# Shaping a minibinder for a Chloroflexota ATP-binding protein

A tryptophan stands out on the helical surface of this target, an ATP-binding protein from Chloroflexota. Around it lie hydrophobic side chains, small alanines and glycines, and a border of charged residues. Every structure and binding outcome here comes from computation, and none has been measured.

Target sequence: MNRPSLILISGAPGTGKTYLARRLAEELPVVVLEKDAIKETLFDAVGEGDSEWSKKLGGATFALLRMLVESHLKAGQSVVAESTFQPEFDAPLLECMRERFDFGVLELHCHTDADTALSRYVQRIDSDDRHVGHLAGMSRDVHVEELRERFGSYGPLAAGKELIRIDTTDFSRVDYAAIVERVRAAIDSGGGS

Starting binder, 63 residues: MKKRETILKLIVLFFIILMKYNGENDEEALKKLIKRIKKMSDDSLRKYLDEFIDEIAKIYYRD

The predicted pose of the binder on its target:
């Protein structure tokens, strides 16, 4: 029986999760779900707003992400989910999924120091690479301060052999090929890890 | 025009999510919903989608 795998890509904003997620989507025959891409679809459909609206759409985004992940796993299909997972909210949800059906877990946790992540985050805002809806009508300084306060709250959800920590401080030192092959092994073996 | 199709799909997905959250699996209710929303105006559809987003926000409220 081929058991599906859930591949999690976690980490704070600015830690390189999106690049890794897109690298996997290019190199592996696996669906990659990006939380921010879903949220941007919602912004495009219903418009942007203030912080309260952004949090409502964030809630809707997580509901959609969970449904899509579960649909893949129920169909016996491995899937990658990239998000700003927070253990306080997301660890209980993962445990609930483990009780309901059988799947393997591999978490790729991207991390770097706060200053590096914040610098990258600011650069994205300043270069217009960030969808305007995510700004929620707030200044860059407000976003930076909120990220600084929450920086330690972004995963990981898994531990032990289910977790690979990826230091992304220097992207040129990241062995993306090895990570891709580890994910391929998880997908091909049906989640035996 | 494609915005209408996106709104229709989102309403269906959120309806399914809310049914599952409430422990329900009512395929006939889903079929009736689909028939109903296909007849609604764009303005009514947008208001209806906002109601689903508000209901989801009672369960999940986060960035």
């Amino acid at each position: 029986m081929n058991r599906p795998s859930l591949i999690l890509i976690s980490g704070a904003p600015g830690t390189g999760k999106t690049y890794l997620a897109r690298r996997l989507a290019e190199e592996l025959p696996v669906v990659v779900l990006e939380k921010d891409a879903i949220k941007e679809t919602l912004f495009d459909a219903v418009g942007e707003g203030d912080s309260e609206w952004s949090k409502k759409l964030g809630g809707a985004t997580f509901a959609l992400l969970r449904m899509l992940v579960e649909s893949h796993l129920k169909a016996g299909q491995s899937v990658v989910a990239e998000s700003t997972f927070q253990p306080e909210f997301d660890a209980p949800l993962l445990e609930c999924m483990r009780e309901r059906f059988d799947f393997g877990v591999l978490e790729l946790h991207c991390h770097t120091d706060a200053d590096t992540a914040l610098s990258r985050y600011v650069q994205r805002i300043d270069s217009d690479d960030r969808h305007v809806g995510h700004l929620a009508g707030m200044s860059r300084d407000v976003h930076v301060e909120e990220l600084r306060e929450r920086f330690g709250s972004y995963g990981p959800l898994a531990a032990g052999k289910e977790l690979i920590r990826i230091d992304t401080t220097d992207f040129s030192r990241v062995d993306y090929a090895a990570i891709v092959e580890r994910v391929r092994a998880a997908i091909d073996s049906g989640g035996g890890s | 025009m494609k915005k209408r199709e996106t709104i229709l799909k989102l309403i269906v997905l959120f309806f399914i999510i809310l049914m599952k959250y409430n422990g329900e699996n009512d395929e006939e209710a889903l079929k009736k919903l689909i028939k109903r929303i296909k007849k609604m105006s764009d303005d009514s559809l947008r208001k209806y989608l906002d109601e689903f987003i508000d209901e989801i926000a009672k369960i999940y409220y986060r960035d």

The binder lays its first and third helices on this surface, and its tail, positions 60 to 63, reaches toward the charged border. All changes are in the binder. Each variant is compared with the parent sequence, the best design up to that point.

## 1. Lys3Met

Keep or toss Lys3Met, binding-wise?

Prediction: Toss; computed binding worsens. In the first helix, Lys3 rests on target Ala45, and methionine reaches target Asp44 as well. However, binder Arg46 loses its packing and backbone hydrogen bond with target Val46, which may outweigh the gain.

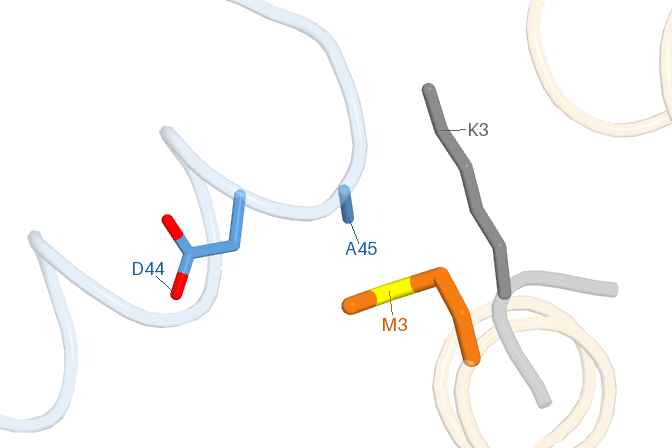
Lys3Met beside target Asp44 and Ala45, with the old side chain gray, the new one orange and target residues blue. These views use one predicted model apiece and draw its polar contacts as dashes; the text counts only contacts that most of the models share.

## 2. Asp63Ser

Is binding better after Asp63Ser, or not?

Prediction: Not. It is expected to be far worse, with no reliable bound arrangement. The terminal Asp63 forms a salt bridge with target Arg150, lies against target Lys55, and hydrogen-bonds through its backbone to target Lys35 and Lys39. Serine's neutral side chain probably serves this positive cluster poorly.

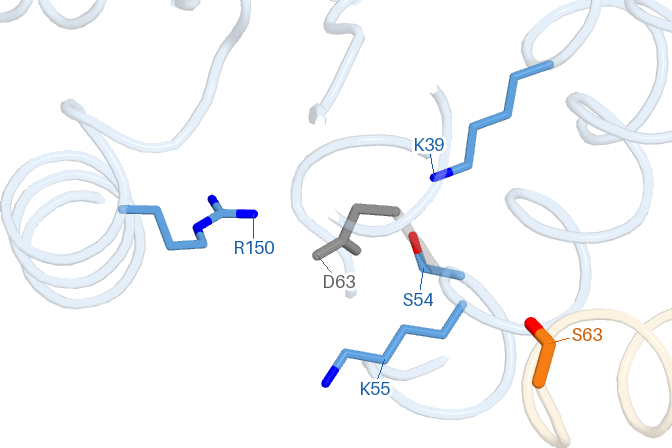
Asp63Ser laid onto the parent's pose, near target Lys39, Lys55 and Arg150.

## 3. Lys3Met/Tyr61Lys

What is Lys3Met/Tyr61Lys likely to do to binding?

Prediction: Likely diminish it. Met3 again touches target Asp44 and Ala45. In the tail, Tyr61 lies against target Glu52, Lys55 and Lys56, whereas lysine finds no lasting partner, perhaps repelled by those lysines. Lys3Met is unfavorable alone too, so the tail change's share is uncertain.

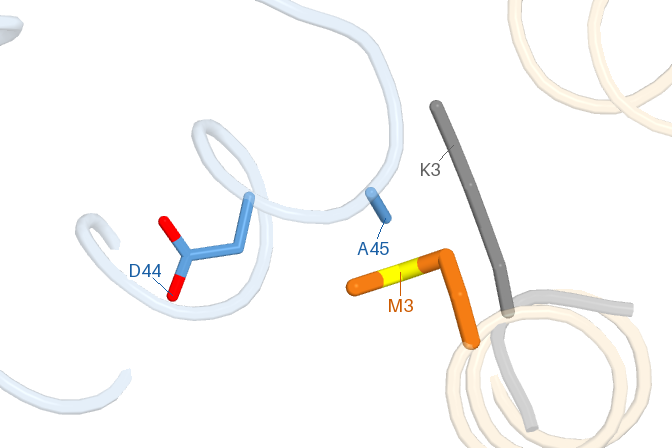
Lys3Met with target Asp44 and Ala45.

## 4. Leu10Ile/Lys20Arg

Does Leu10Ile/Lys20Arg cost us anything in binding?

Prediction: Yes, much of the modelled binding is lost, and the binder's placement becomes uncertain. In the first helix, Leu10 meets target Leu42, a fit that isoleucine's branching may disturb. Arginine preserves Lys20's positive charge, which sits near target Lys74. Either change could be responsible.

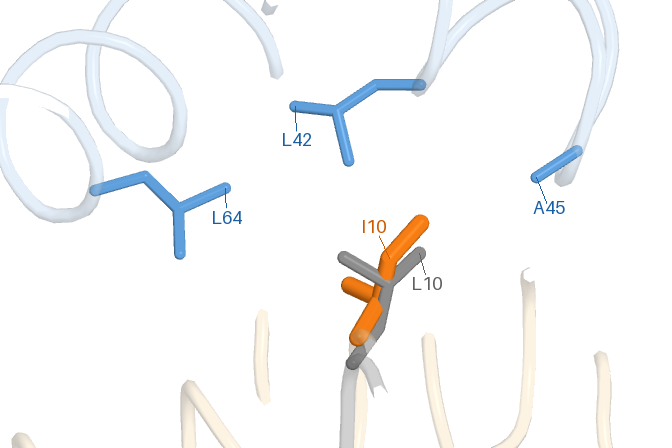
Leu10Ile among target Leu42, Ala45 and Leu64.

## 5. Asp50Trp

Is it true that Asp50Trp would leave binding unaffected?

Prediction: No, computed binding drops. Asp50, in the third helix, only grazes target Val46 and Trp53. Tryptophan presses against both and target Lys56, but binder Ile53 loses target Trp53, and binder Arg46 and Tyr60 each lose a hydrogen bond. Despite new contacts elsewhere, the large ring seems to unsettle its neighbors.

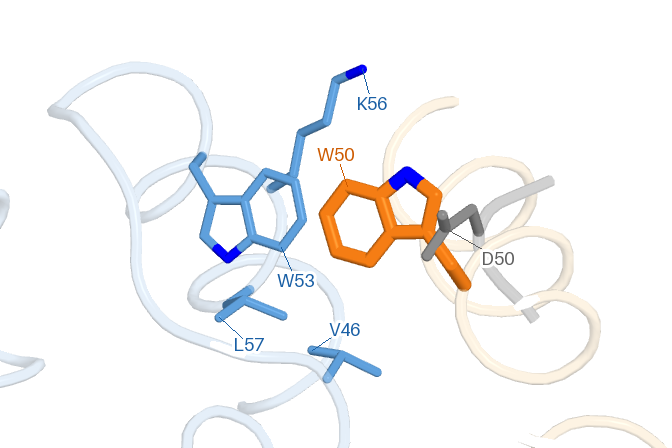
Asp50Trp beside target Val46, Trp53, Lys56 and Leu57.

## 6. Arg46Trp/Arg62Val

What is the binding verdict on Arg46Trp/Arg62Val?

Prediction: Unfavorable, with much weaker expected binding and no convincing complex. Binder Arg46, in the third helix, hydrogen-bonds to the backbone of target Val46. Arg62 lies against target Phe62 and Phe89, hydrogen-bonds to target Gln86 and pairs with target Asp90. Both arginines disappear together, so neither can be singled out.

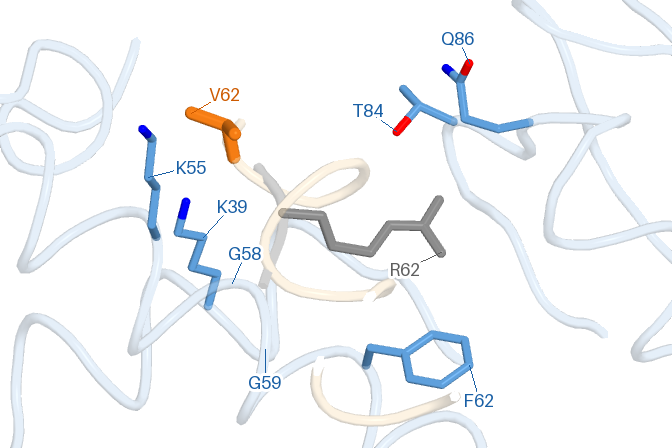
Arg62Val near target Lys55, Gly59, Phe62 and Gln86.

## 7. Lys3Trp/Tyr61Asn/Asp63Gln

Keep or toss Lys3Trp/Tyr61Asn/Asp63Gln?

Prediction: Toss; modelled binding worsens sharply, leaving no trustworthy pose. Position 3 gains bulk by target Ala45, position 61 loses its ring, and position 63 loses the side-chain charge that pairs with target Arg150. That last loss echoes Asp63Ser, though all three may contribute.

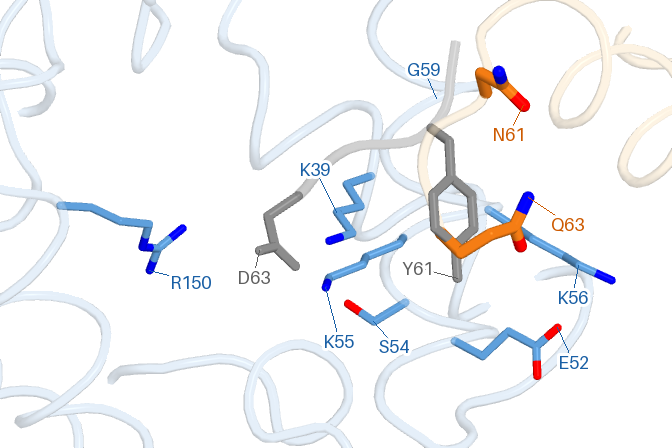
Asp63Gln and Tyr61Asn laid onto the parent's pose, near target Glu52, Lys55, Lys56 and Arg150.

## 8. Leu10Gln/Ile56Thr/Tyr61Phe

Is binding better after Leu10Gln/Ile56Thr/Tyr61Phe?

Prediction: No, it is expected to be much worse, and the binder finds no dependable position. Leu10 covers target Leu42, while Ile56, in the third helix, covers target Ala60 and Ala63. Making both polar plausibly weakens the hydrophobic interface. The effect of removing Tyr61's hydroxyl cannot be separated out.

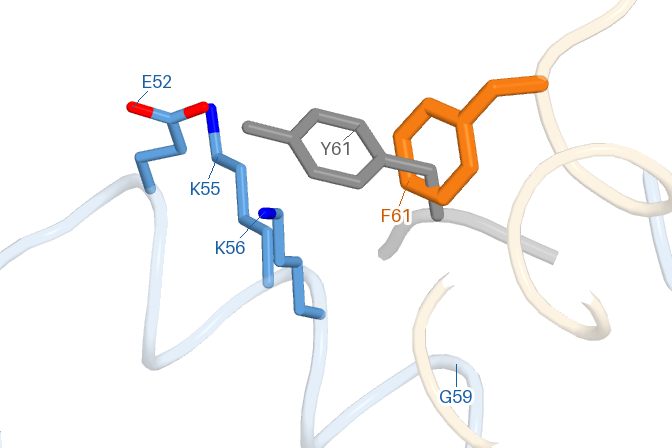
Tyr61Phe laid onto the parent's pose, beside target Glu52, Lys55 and Lys56.

## 9. Leu13Met/Tyr60Asn

What is Leu13Met/Tyr60Asn likely to do to binding?

Prediction: Likely enhance it. In the first helix, Met13 retains leucine's contacts with target Leu64 and Met67. Asn60 gives up tyrosine's contacts with target Ala63 and Arg66 but hydrogen-bonds to the backbone of target Gly59. Binder Lys20 also moves away from target Lys74, possibly easing repulsion. The credit cannot be divided, and both changes enter the parent sequence.

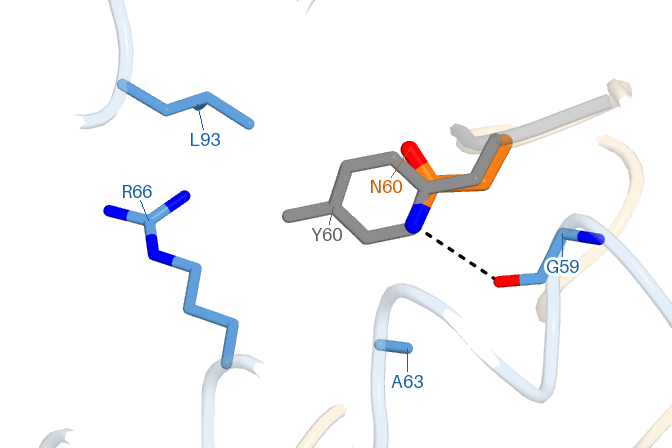
Tyr60Asn near target Gly59, Ala63 and Arg66.

## 10. Met13Arg/Tyr61Pro

Does Met13Arg/Tyr61Pro cost us any binding?

Prediction: Yes, the computed loss is large. Arg13 still touches target Leu64 and Met67, but brings charge to a greasy patch. Pro61 abandons tyrosine's partners and merely brushes target Phe89. Binder Arg62 and Asp63 lose backbone hydrogen bonds to target Lys55, Gly59 and Lys39, suggesting that rigid proline distorts the tail.

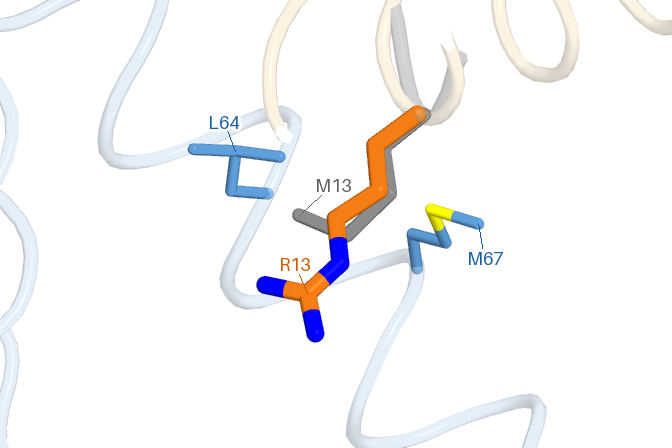
Met13Arg against target Leu64 and Met67.

## 11. Lys3Glu/Leu10Tyr/Phe14Tyr

Would Lys3Glu/Leu10Tyr/Phe14Tyr leave binding unaffected?

Prediction: No, modelled binding falls steeply, with no credible docking. In this parent, Lys3 hydrogen-bonds to the backbone of target Asp44, where glutamate could be repelled. Leu10 and Phe14 together cover target Leu42, Ala60 and Leu64, so two tyrosines may crowd that patch and bury hydroxyls.

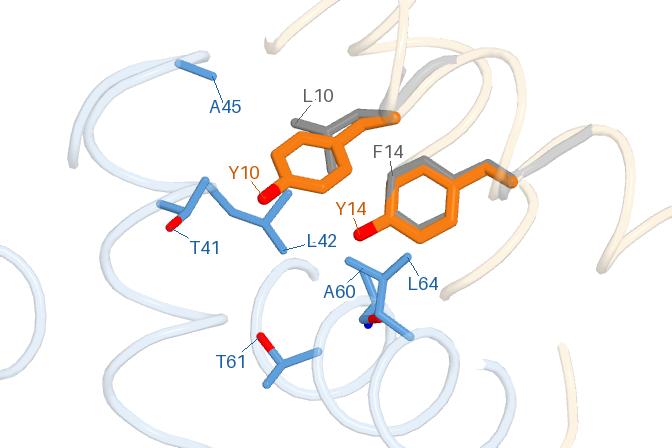
Phe14Tyr and Leu10Tyr laid onto the parent's pose, among target Leu42, Ala60 and Leu64.

## 12. Met13Leu/Asn60Ser/Arg62Glu

What is the binding verdict on Met13Leu/Asn60Ser/Arg62Glu?

Prediction: Unfavorable; expected binding is far weaker, and the pose is unresolved. Position 13 reverts to leucine, and serine may be too short to reproduce Asn60's bond to target Gly59. Glu62 replaces a salt-bridge partner of target Asp90 with a like charge, a plausible but unproven cause.

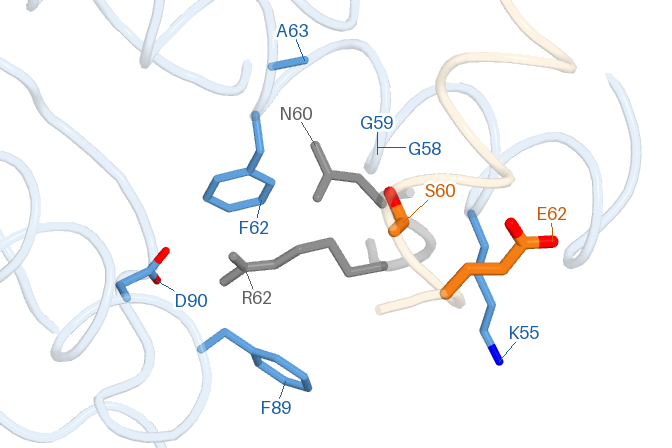
Arg62Glu and Asn60Ser laid onto the parent's pose, near target Gly59, Phe62, Phe89 and Asp90.

## 13. Lys3Met/Asp50Lys/Phe52Tyr

Keep or toss Lys3Met/Asp50Lys/Phe52Tyr?

Prediction: Keep; computed binding improves. Met3 trades lysine's hydrogen bond for packing against target Asp44. Lys50 settles against target Val46 and Trp53, which aspartate hardly reaches, perhaps aided by its long, flexible chain. Position 52, in the third helix, makes no consistent target contact either way. Binder Asn60 switches its hydrogen bond to target Arg66.

Lys3Met alone is unfavorable in the starting design, so the gain belongs to the combination in this setting. All three changes join the parent sequence.

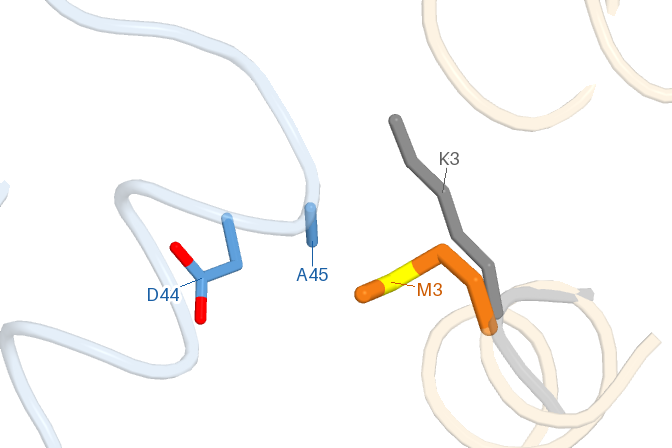
Lys3Met next to target Asp44 and Ala45.

## 14. Arg62Val

Is binding better after Arg62Val, or not?

Prediction: Not better; it is expected to be about the same, and the parent stays. Valine keeps target Phe89 but loses target Phe62 and the salt bridge to target Asp90. It also removes a positive charge near target Arg66, which may compensate. This casts suspicion on Arg46Trp in variant 6, although that parent differs.

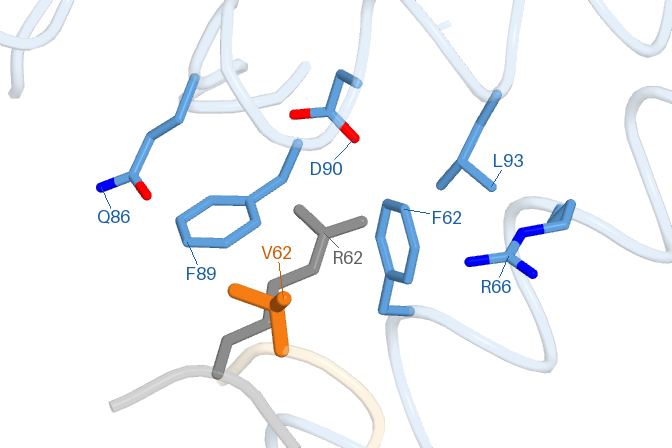
Arg62Val among target Phe62, Arg66, Phe89 and Asp90.

## 15. Ile53Met/Asn60Val

What is Ile53Met/Asn60Val likely to do to binding?

Prediction: Likely diminish it. Binder Ile53, in the third helix, touches target Val46, Trp53, Lys56, Leu57 and Ala60; methionine keeps all but Lys56. Val60 loses target Ala63 and cannot make asparagine's hydrogen bond to target Arg66. Binder Tyr61 gains bonds to the target backbone, but binder Arg62 loses target Phe62, Phe89 and Asp90, apparently a poor exchange.

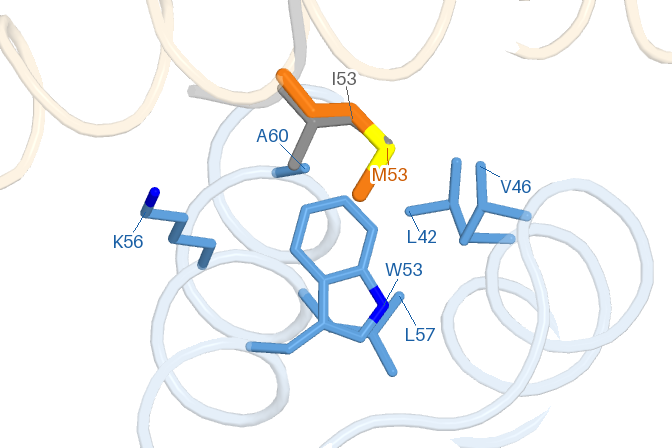
Ile53Met surrounded by target Val46, Trp53, Lys56, Leu57 and Ala60.

## 16. Asn60Asp

Does Asn60Asp cost us anything in binding?

Prediction: No, it gains modelled binding and is carried forward. Aspartate stays against target Gly59 and turns the hydrogen bond with target Arg66 into a salt bridge. Binder Tyr61 also regains target Glu52, Lys55 and Lys56. Since the two side chains are nearly the same shape, charge is the likely reason.

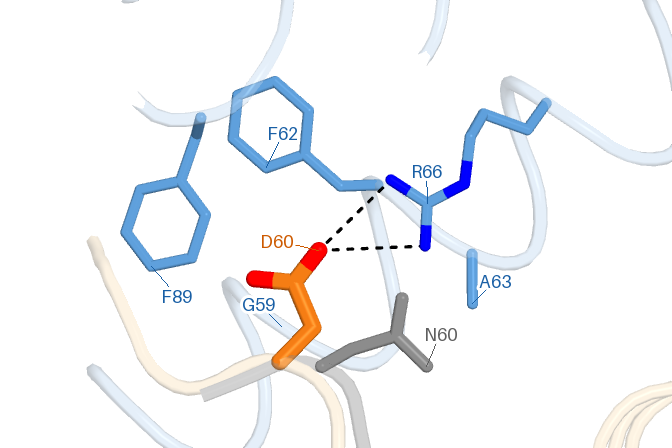
Asn60Asp near target Gly59, Ala63 and Arg66.

## What does this target want from a binder?

The best design is variant 16, which carries Lys3Met/Leu13Met/Asp50Lys/Phe52Tyr/Tyr60Asp relative to the start. It is predicted to bind far better than the starting binder, with a confidently modelled interface.

Final sequence: MKMRETILKLIVMFFIILMKYNGENDEEALKKLIKRIKKMSDDSLRKYLKEYIDEIAKIDYRD

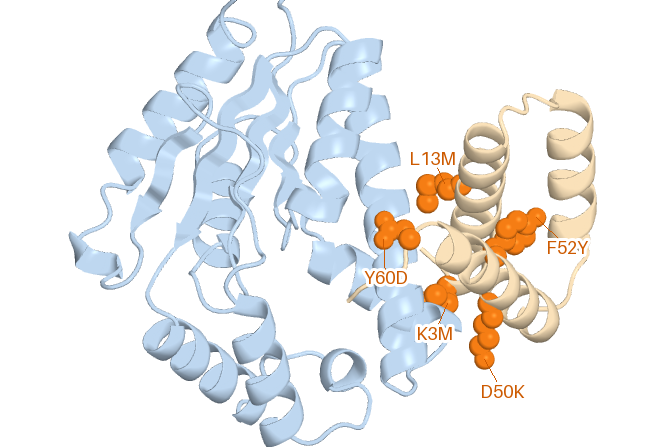
The final complex, with the target pale blue, the binder pale orange and side chains that differ from the start as orange spheres.

The predictions favor a hydrophobic center. Binder Leu10, Met13, Phe14 and Ile17 cover target Leu42, Leu64 and Met67, while binder Ile53 and Ile56 lie over the stretch from target Trp53 to Ala60. Alongside, binder Arg46 and Lys50 rest long side chains on target Val46.

In the tail, they favor acidic residues at positions 60 and 63, facing target Arg66 and the target's Lys35, Lys39 and Arg150 cluster, with tyrosine at 61. Position 62 tolerates arginine or valine.

The predictions argue against a neutral side chain at 63 and tryptophan at 50. More tentatively, because these changes come only in combinations, they discourage polar residues in the hydrophobic center, replacing Leu10, proline at 61 and glutamate at 62.